The target is a phage Holliday junction resolvase from Bacillales incertae sedis, or possibly one domain of it. Such enzymes cut four-way DNA junctions. The site is a largely helical surface with an adjoining loop, and the binder is a 119-residue nanobody. No binding has been measured: every structure and outcome here is a computed prediction.

Target sequence: MKTFAGTIRFFVEGVPVPKARPRVVRRPNGSAYAYTPKRTREWEELIAWVARQKIEKPFEGPVRMELTFFLPRPKNGKSPFPVHRFDADNLGKSAIDALNGVAVVDDGQIVELIIRKRYGDPAGVKIEIEAL

Starting nanobody: QVKLQESGGGLVQPGGSLRLSCASSVPLSSINANGWYRQAPGKQRELVAGILSSGNTEYADSVKGRFTISRDDAKNTVFLQMNSLTTEDTAVYYCNAFVFSGGRSEEYWGQGTQVTVSS

Computed backbone of the complex, before any changes:
Amino acid sequence: MKTFAGTIRFFVEGVPVPKARPRVVRRPNGSAYAYTPKRTREWEELIAWVARQKIEKPFEGPVRMELTFFLPRPKNGKSPFPVHRFDADNLGKSAIDALNGVAVVDDGQIVELIIRKRYGDPAGVKIEIEAL
Amino acid sequence: QVKLQESGGGLVQPGGSLRLSCASSVPLSSINANGWYRQAPGKQRELVAGILSSGNTEYADSVKGRFTISRDDAKNTVFLQMNSLTTEDTAVYYCNAFVFSGGRSEEYWGQGTQVTVSS
Repeated sequence: MKTFAGTIRFFVEGVPVPKARPRVVRRPNGSAYAYTPKRTREWEELIAWVARQKIEKPFEGPVRMELTFFLPRPKNGKSPFPVHRFDADNLGKSAIDALNGVAVVDDGQIVELIIRKRYGDPAGVKIEIEAL
Repeated sequence: QVKLQESGGGLVQPGGSLRLSCASSVPLSSINANGWYRQAPGKQRELVAGILSSGNTEYADSVKGRFTISRDDAKNTVFLQMNSLTTEDTAVYYCNAFVFSGGRSEEYWGQGTQVTVSS
């Protein structure tokens, strides 16, 4: 089986937000529902919007995905890596959920995944998707 | 399903203004982003302006400073104010709604409205 070459790279500017647990809220009638916190929703919406502008058709086959998150450096932060900030897997989950249905048909297509945390200015995420 | 209906297109002279409207069949609060796209004869459809539910906006370089996108949640309507029009703005303009829920996304398009800038 032949693979088709294709790589898309783009950057989404904004302070990265990790995937948060959905909150459960009770309605006045006693029923419950779940919702995604506003910051997580807005970050995912931004990623999805930017991806939609860069990608006309979702990748349909297996992909390698690389996600590099650039976090703001705190004052007096001297570590070369942001070891005291958000878990890399939670940052990755938020971005992947945003890309699902936009950059890939289904996130099960991601057969190779690299997630990096770095300090950087501007804050954001560099996204690279390569057809395999 | 989200249904979108554009209006406000027409014929206008260079330097003129038009305001496009896009009525939504659902509350705008259920839509994550709205866009105006255009397609001139023989060209690919291109984003003109976008607005996220957060209020963040984006414009194509060719229209910055001349066009303004806005949302009116009370009217369930997205607007595109187009000022200082040139013949290069002649195109069919399409309204778009982008809905994102639970790691899935869907897009909905209007039928388009013709804008013709001609002296």

Numbering runs sequentially along each chain, without an antibody scheme. The site includes the target's helical residues from Arg41 to Gln53, Asp97 and Ala98, and the loop from Asn100 to Val102. The nanobody meets it with its three variable loops, CDR1 to CDR3, and some framework. Mutations are always in the nanobody, and each candidate is compared with the baseline, the best design so far.

## Candidate 1

The mutation is Glu58 to Asp, and predicted binding improves. This CDR2 residue keeps its hydrogen bond to the target's Trp49 and now also rests against it. Asp carries the same carboxylate on a shorter chain, which may fit more snugly beside the ring. Asp58 enters the baseline.

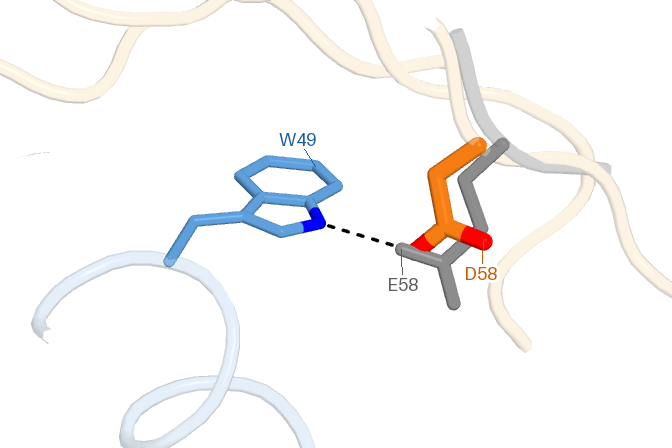
Glu58 to Asp beside the target's Trp49, with the old side chain gray, the new one orange and target residues blue. Throughout, dashed lines are the polar contacts of just the one model drawn; the text follows the consensus of the predictions, so the two can differ.

## Candidate 2

Together, Ser54 to Thr, Phe100 to Tyr and Gly103 to Ser weaken predicted binding. In CDR2, Thr54 still touches the target's Glu42. In CDR3, Ser103 keeps a backbone hydrogen bond to the target's Asn100, while Tyr100 leaves the target's Ala48 for Ala98 and hydrogen-bonds to Glu44. The nanobody's Phe98 gains the target's Arg52, but Ser105 loses its bond to the target's Gly101 backbone. That loss may matter, though no single mutation can be blamed.

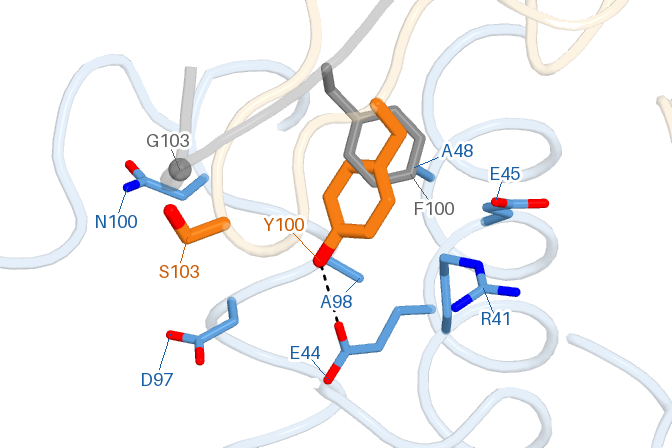
Phe100 to Tyr and Gly103 to Ser, with the target's Glu44, Glu45, Ala48, Ala98 and Asn100.

## Candidate 3

Next come Gly35 to His and Ser105 to Pro. Predicted affinity falls sharply, and the complex cannot be placed reliably. Gly35 in CDR1 only grazes the target's Trp49, so a ring there may find no room. Proline also removes the CDR3 serine that bonds to the target's Gly101 backbone. The baseline stands.

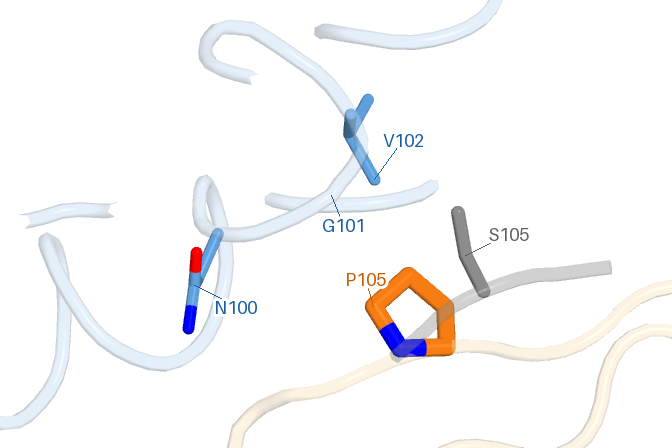
Ser105 to Pro near the target's Asn100, Gly101 and Val102.

## Candidate 4

This time the mutation is Gly103 to Arg alone, and predicted binding is far worse. The CDR3 glycine bonds through its backbone to the target's Asn100; with arginine, no dependable arrangement emerges. A long, charged side chain may be too much this close to the target's loop, or CDR3 may need glycine's flexibility.

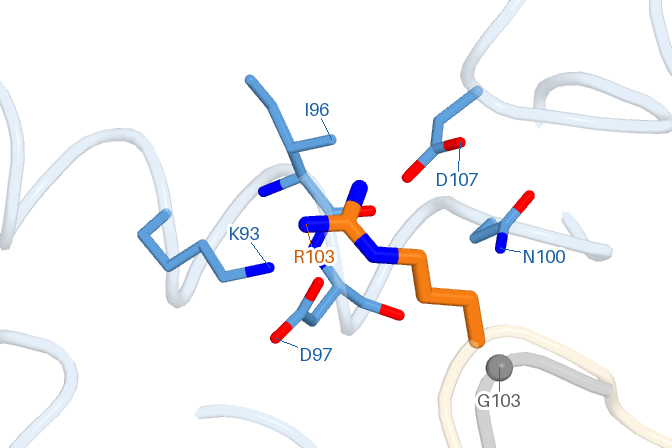
Gly103 to Arg laid onto the baseline pose, with the target's Lys93, Asp97, Asn100 and Asp107.

## Candidate 5

Phe100 to His and Ser105 to Val, both in CDR3, strengthen predicted binding. Phe100 lies against the target's Glu45 and Ala48. His100 instead touches Ala48, Ala98 and Val102, and its polar ring hydrogen-bonds to the target's Asn100 backbone. Val105 trades serine's hydrogen bond for packing against the target's Gly101 and Val102, and the nanobody's Phe98 reaches the target's Arg52. Better coverage of this nonpolar patch plausibly explains the gain, and both mutations join the baseline.

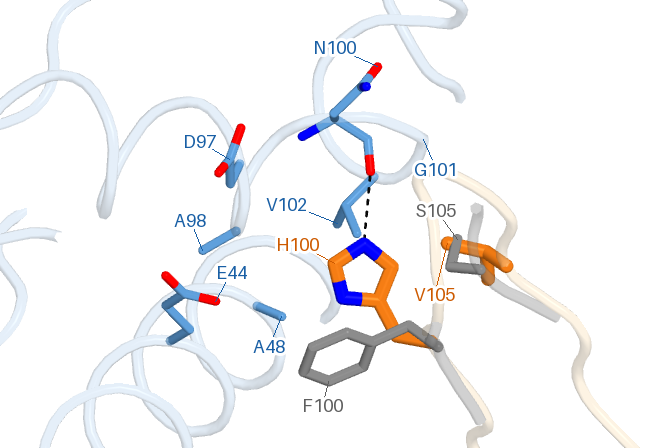
Phe100 to His and Ser105 to Val, with the target's Ala48, Ala98, Asn100, Gly101 and Val102.

## Candidate 6

This candidate combines Ser53 to Arg, Asn56 to Ile and Gly103 to Arg. Expected affinity drops steeply, and the model settles on no clear pose. In the baseline's CDR2, Ser53 hydrogen-bonds to the target's Glu45 and Asn56 has no lasting contact. Arg103 is very damaging by itself in candidate 4, so this result says little about its companions.

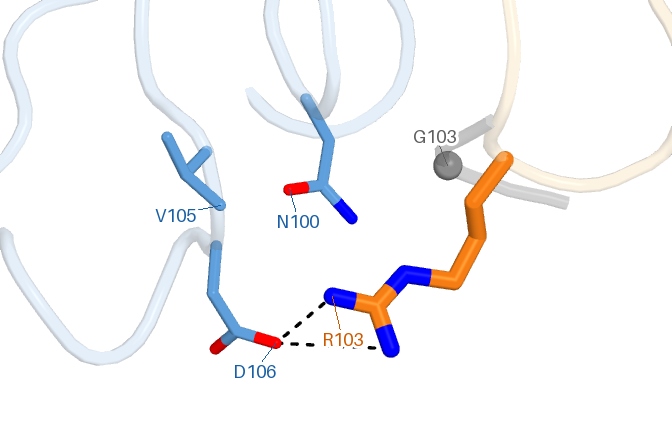
Gly103 to Arg near the target's Asn100, Val105 and Asp106.

## Candidate 7

Here the mutations are Gly50 to Leu and His100 to Arg, and predicted binding worsens greatly. The docking becomes uncertain. Gly50 in CDR2 just brushes the target's Trp49, where leucine could cause crowding. Arg100 replaces a compact ring with a long cation beside the target's nonpolar Ala48, Ala98 and Val102. Either could be responsible.

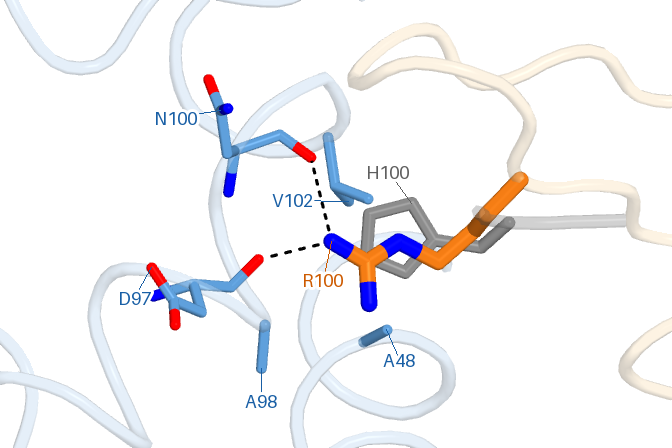
His100 to Arg among the target's Ala48, Asp97, Ala98, Asn100 and Val102.

## Candidate 8

The effect of His100 to Phe with Val105 to Ala is to weaken predicted binding. Phe100 touches the target's Asp97 and Ala98 but gives up Ala48, Val102 and the bond to Asn100. Ala105 hardly reaches the target's Gly101 and Val102, and the nanobody's Phe98 loses the target's Arg52. CDR3 seems less well seated, so the baseline keeps His100 and Val105.

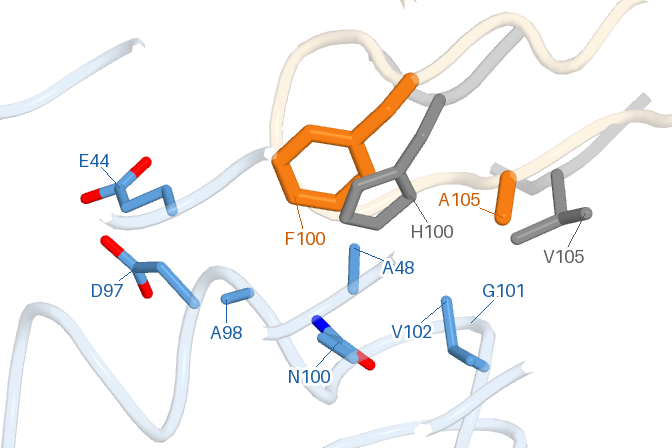
His100 to Phe and Val105 to Ala, with the target's Ala48, Asp97, Ala98, Asn100, Gly101 and Val102.

## Candidate 9

Next are Leu52 to Asn and Gly103 to Ser. Modelled affinity is much lower, with no trustworthy pose. Leu52 in CDR2 lies against the target's Leu46 and Trp49, a greasy surface poorly suited to a polar amide. Since Ser103 permits a pose in candidate 2, Asn52 is the likelier cause, though it is not isolated.

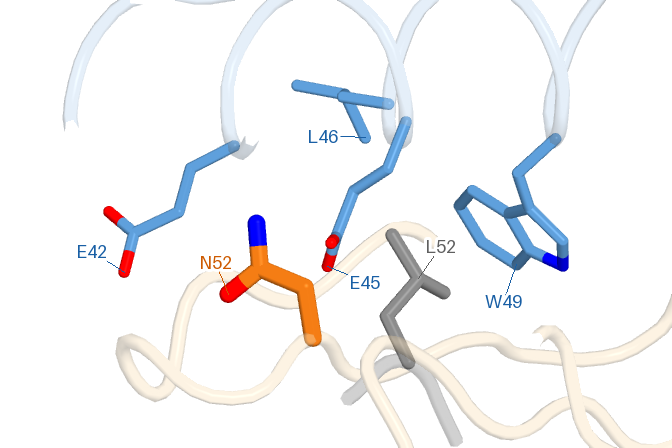
Leu52 to Asn beside the target's Glu42, Glu45, Leu46 and Trp49.

## Candidate 10

The mutation is Ser54 to Gly, and predicted binding holds. Serine rests on the target's Glu42, whereas glycine only skims Glu42 and Glu45. That CDR2 contact apparently contributes little. With no gain, Ser54 stays.

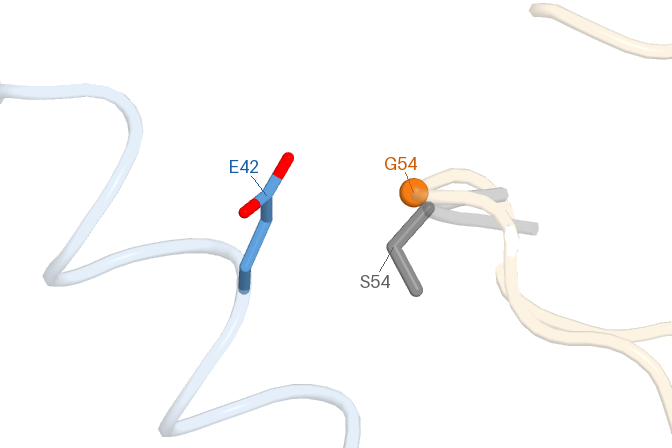
Ser54 to Gly beside the target's Glu42.

## Candidate 11

Gly103 to Arg, alone on the present baseline, greatly weakens predicted binding. The glycine now only brushes the target's Asn100, Gly101 and Val105, yet replacing it again leaves the pose unresolved. A residue with little contact can still matter, perhaps for the space or flexibility it provides.

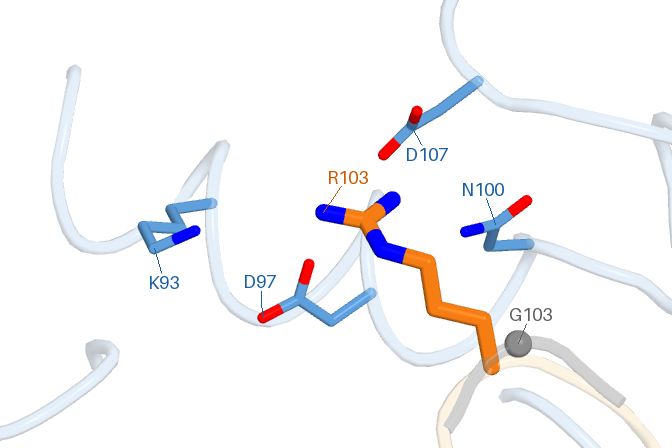
Gly103 to Arg laid onto the baseline pose, with the target's Lys93, Asp97, Asn100 and Asp107.

## Candidate 12

This candidate carries Ala33 to Gly, His100 to Ser and Glu107 to Asn. Predicted affinity is far poorer, and no convincing complex forms. Each mutation removes something: the CDR1 methyl against the target's Trp49, the CDR3 ring against its Ala48 and Ala98, and the CDR3 charge paired with its Arg52. Their shares of the loss cannot be separated.

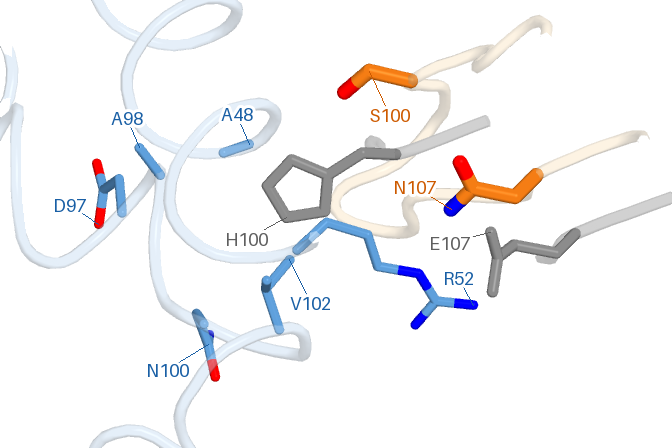
His100 to Ser and Glu107 to Asn, with the target's Ala48, Arg52, Ala98, Asn100 and Val102.

## Candidate 13

Here the mutations are Ser53 to Thr, Ser54 to Arg and Phe98 to Leu, and predicted binding is much worse. The nanobody's placement is again doubtful. Phe98 in CDR3 lies against the target's Ala48 and Arg52, and leucine lacks its flat aromatic face. The CDR2 mutations add bulk beside the target's Glu45 and Glu42, so they too may contribute.

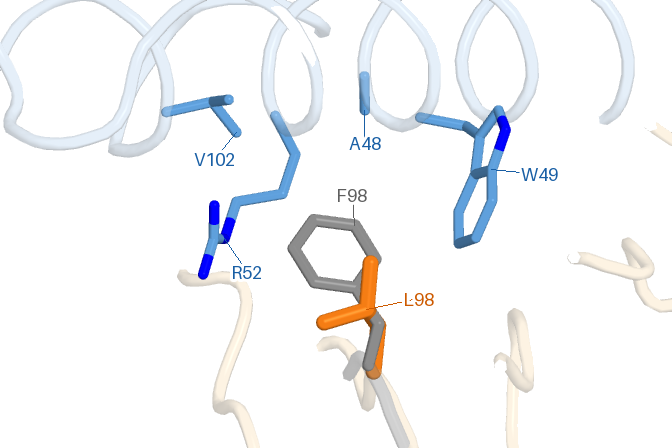
Phe98 to Leu laid onto the baseline pose, with the target's Ala48, Trp49, Arg52 and Val102.

## Candidate 14

Ser54 to Asn, Asn56 to Asp and Val105 to Pro together weaken predicted binding. Little changes locally: Asn54 touches the target's Glu42, Asp56 stays clear, and Pro105 still covers the target's Gly101 and Val102. His100 exchanges its contact with the target's Val102 for a bond to the Ala98 backbone. These contacts do not explain the decline. The surviving pose does cast suspicion on His35 rather than Pro105 in candidate 3.

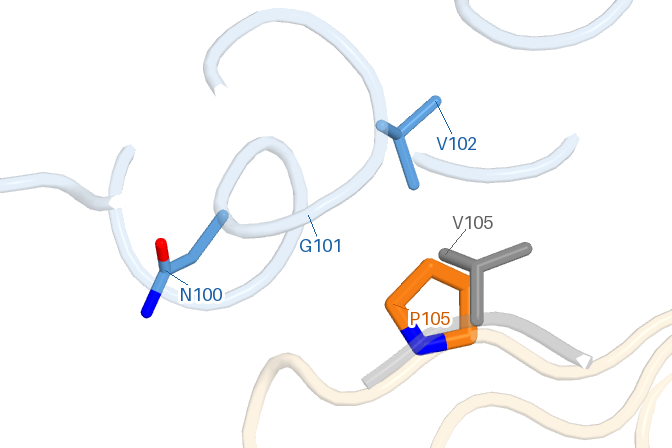
Val105 to Pro beside the target's Asn100, Gly101 and Val102.

## Candidate 15

Next come Asn32 to Ser, Ser53 to Arg and Val105 to Met. Predicted affinity improves. Ser32 in CDR1 preserves the hydrogen bond and packing with the target's Glu45. Arg53 replaces serine's hydrogen bond to that glutamate with a salt bridge, and leans on the target's Arg41 despite their like charges. Met105 touches the target's Val102 but no longer Gly101.

Elsewhere, Phe98 gains packing on the target's Trp49 as Asp58 loses it, and His100 swaps the target's Val102 for a bond to the Ala98 backbone. The salt bridge is an appealing explanation, but it is not tested alone. All three mutations enter the baseline.

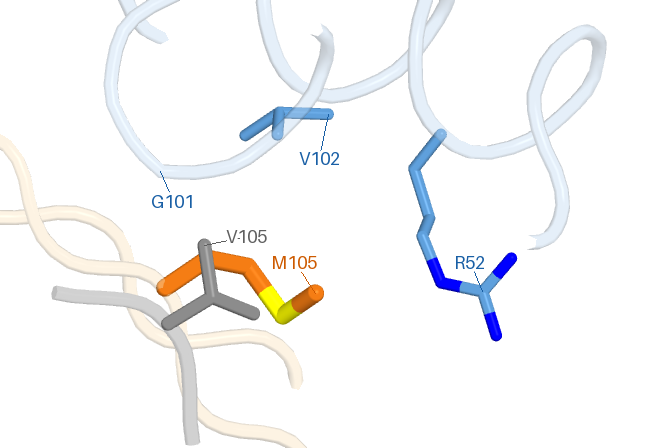
Val105 to Met with the target's Arg52, Gly101 and Val102.

## Candidate 16

The mutation is His100 to Phe alone, and predicted binding is about the same. Phenylalanine cannot hydrogen-bond to the target's Ala98 and Asn100 backbone, but it keeps the packing on Ala48 and Ala98 and adds Val102, which may compensate. This hints that Ala105 drives the loss in candidate 8, although the background differs. His100 stays.

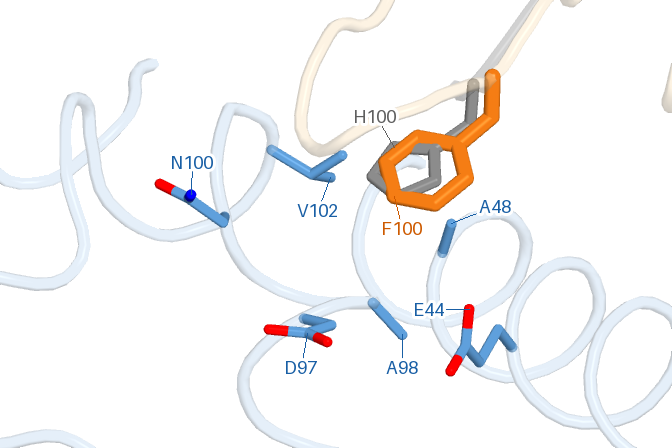
His100 to Phe among the target's Ala48, Ala98, Asn100 and Val102.

## Candidate 17

Leu52 to Glu with Ser54 to Ala weakens predicted binding severely, leaving no reliable pose. Glu52 would bring a charge against the target's Leu46 and Trp49, near its acidic Glu42 and Glu45. Because position 54 tolerates glycine in candidate 10, losing the leucine is the more probable cause.

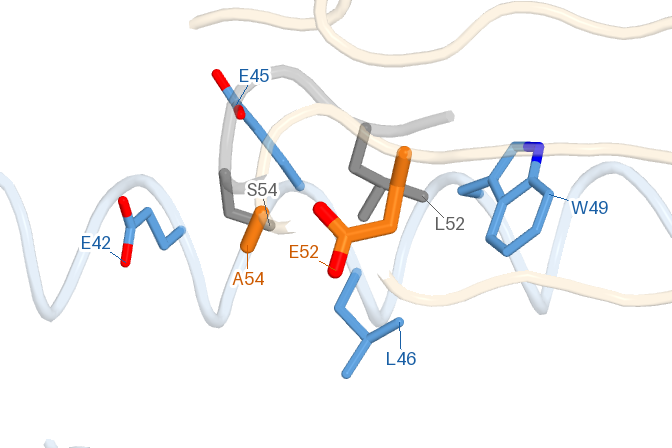
Leu52 to Glu and Ser54 to Ala, with the target's Glu42, Glu45, Leu46 and Trp49.

## Candidate 18

The mutation here is Asn56 to Val, and expected affinity is essentially maintained. Asparagine only grazes the target's Leu46, and valine makes no persistent contact, so this CDR2 position seems peripheral. The nanobody's framework Arg45 comes near the target's like-charged Arg52 without evident cost. The baseline keeps Asn56.

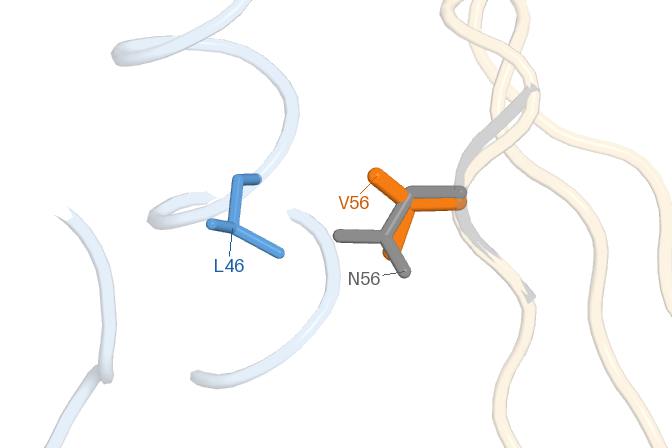
Asn56 to Val near the target's Leu46.

## What this target wants

The best design is candidate 15, predicted to bind far better than the starting nanobody, with a confidently modelled interface. Relative to the start, it carries Ser32, Arg53, Asp58, His100 and Met105.

Final nanobody: QVKLQESGGGLVQPGGSLRLSCASSVPLSSISANGWYRQAPGKQRELVAGILRSGNTDYADSVKGRFTISRDDAKNTVFLQMNSLTTEDTAVYYCNAFVHSGGRMEEYWGQGTQVTVSS

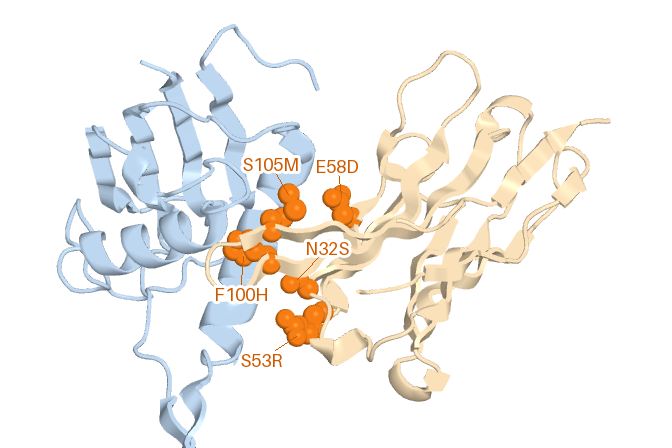
The whole final complex, with the target pale blue, the nanobody pale orange and side chains that differ from the start as orange spheres.

The predictions favor surrounding the target's Trp49 with nonpolar side chains, here the nanobody's Ala33, Leu47, Leu52 and Phe98, plus a short hydrogen-bonding Asp58. Polar partners flank this center: Ser32 and Arg53 for the target's Glu45, Glu107 for its Arg52, and framework Tyr37 for its Gln53.

In CDR3, they favor a His or Phe ring at position 100, against the target's Ala48 and Ala98, and a hydrophobic residue such as Val or Met at 105 to reach the target's Val102. Nanobody positions 54 and 56 show some latitude.

The clearest thing to avoid is arginine in place of Gly103. On less direct evidence, from combined mutations, the predictions also favor keeping Gly35 and Gly50 small and keeping polar or charged side chains out of the nanobody's position 52.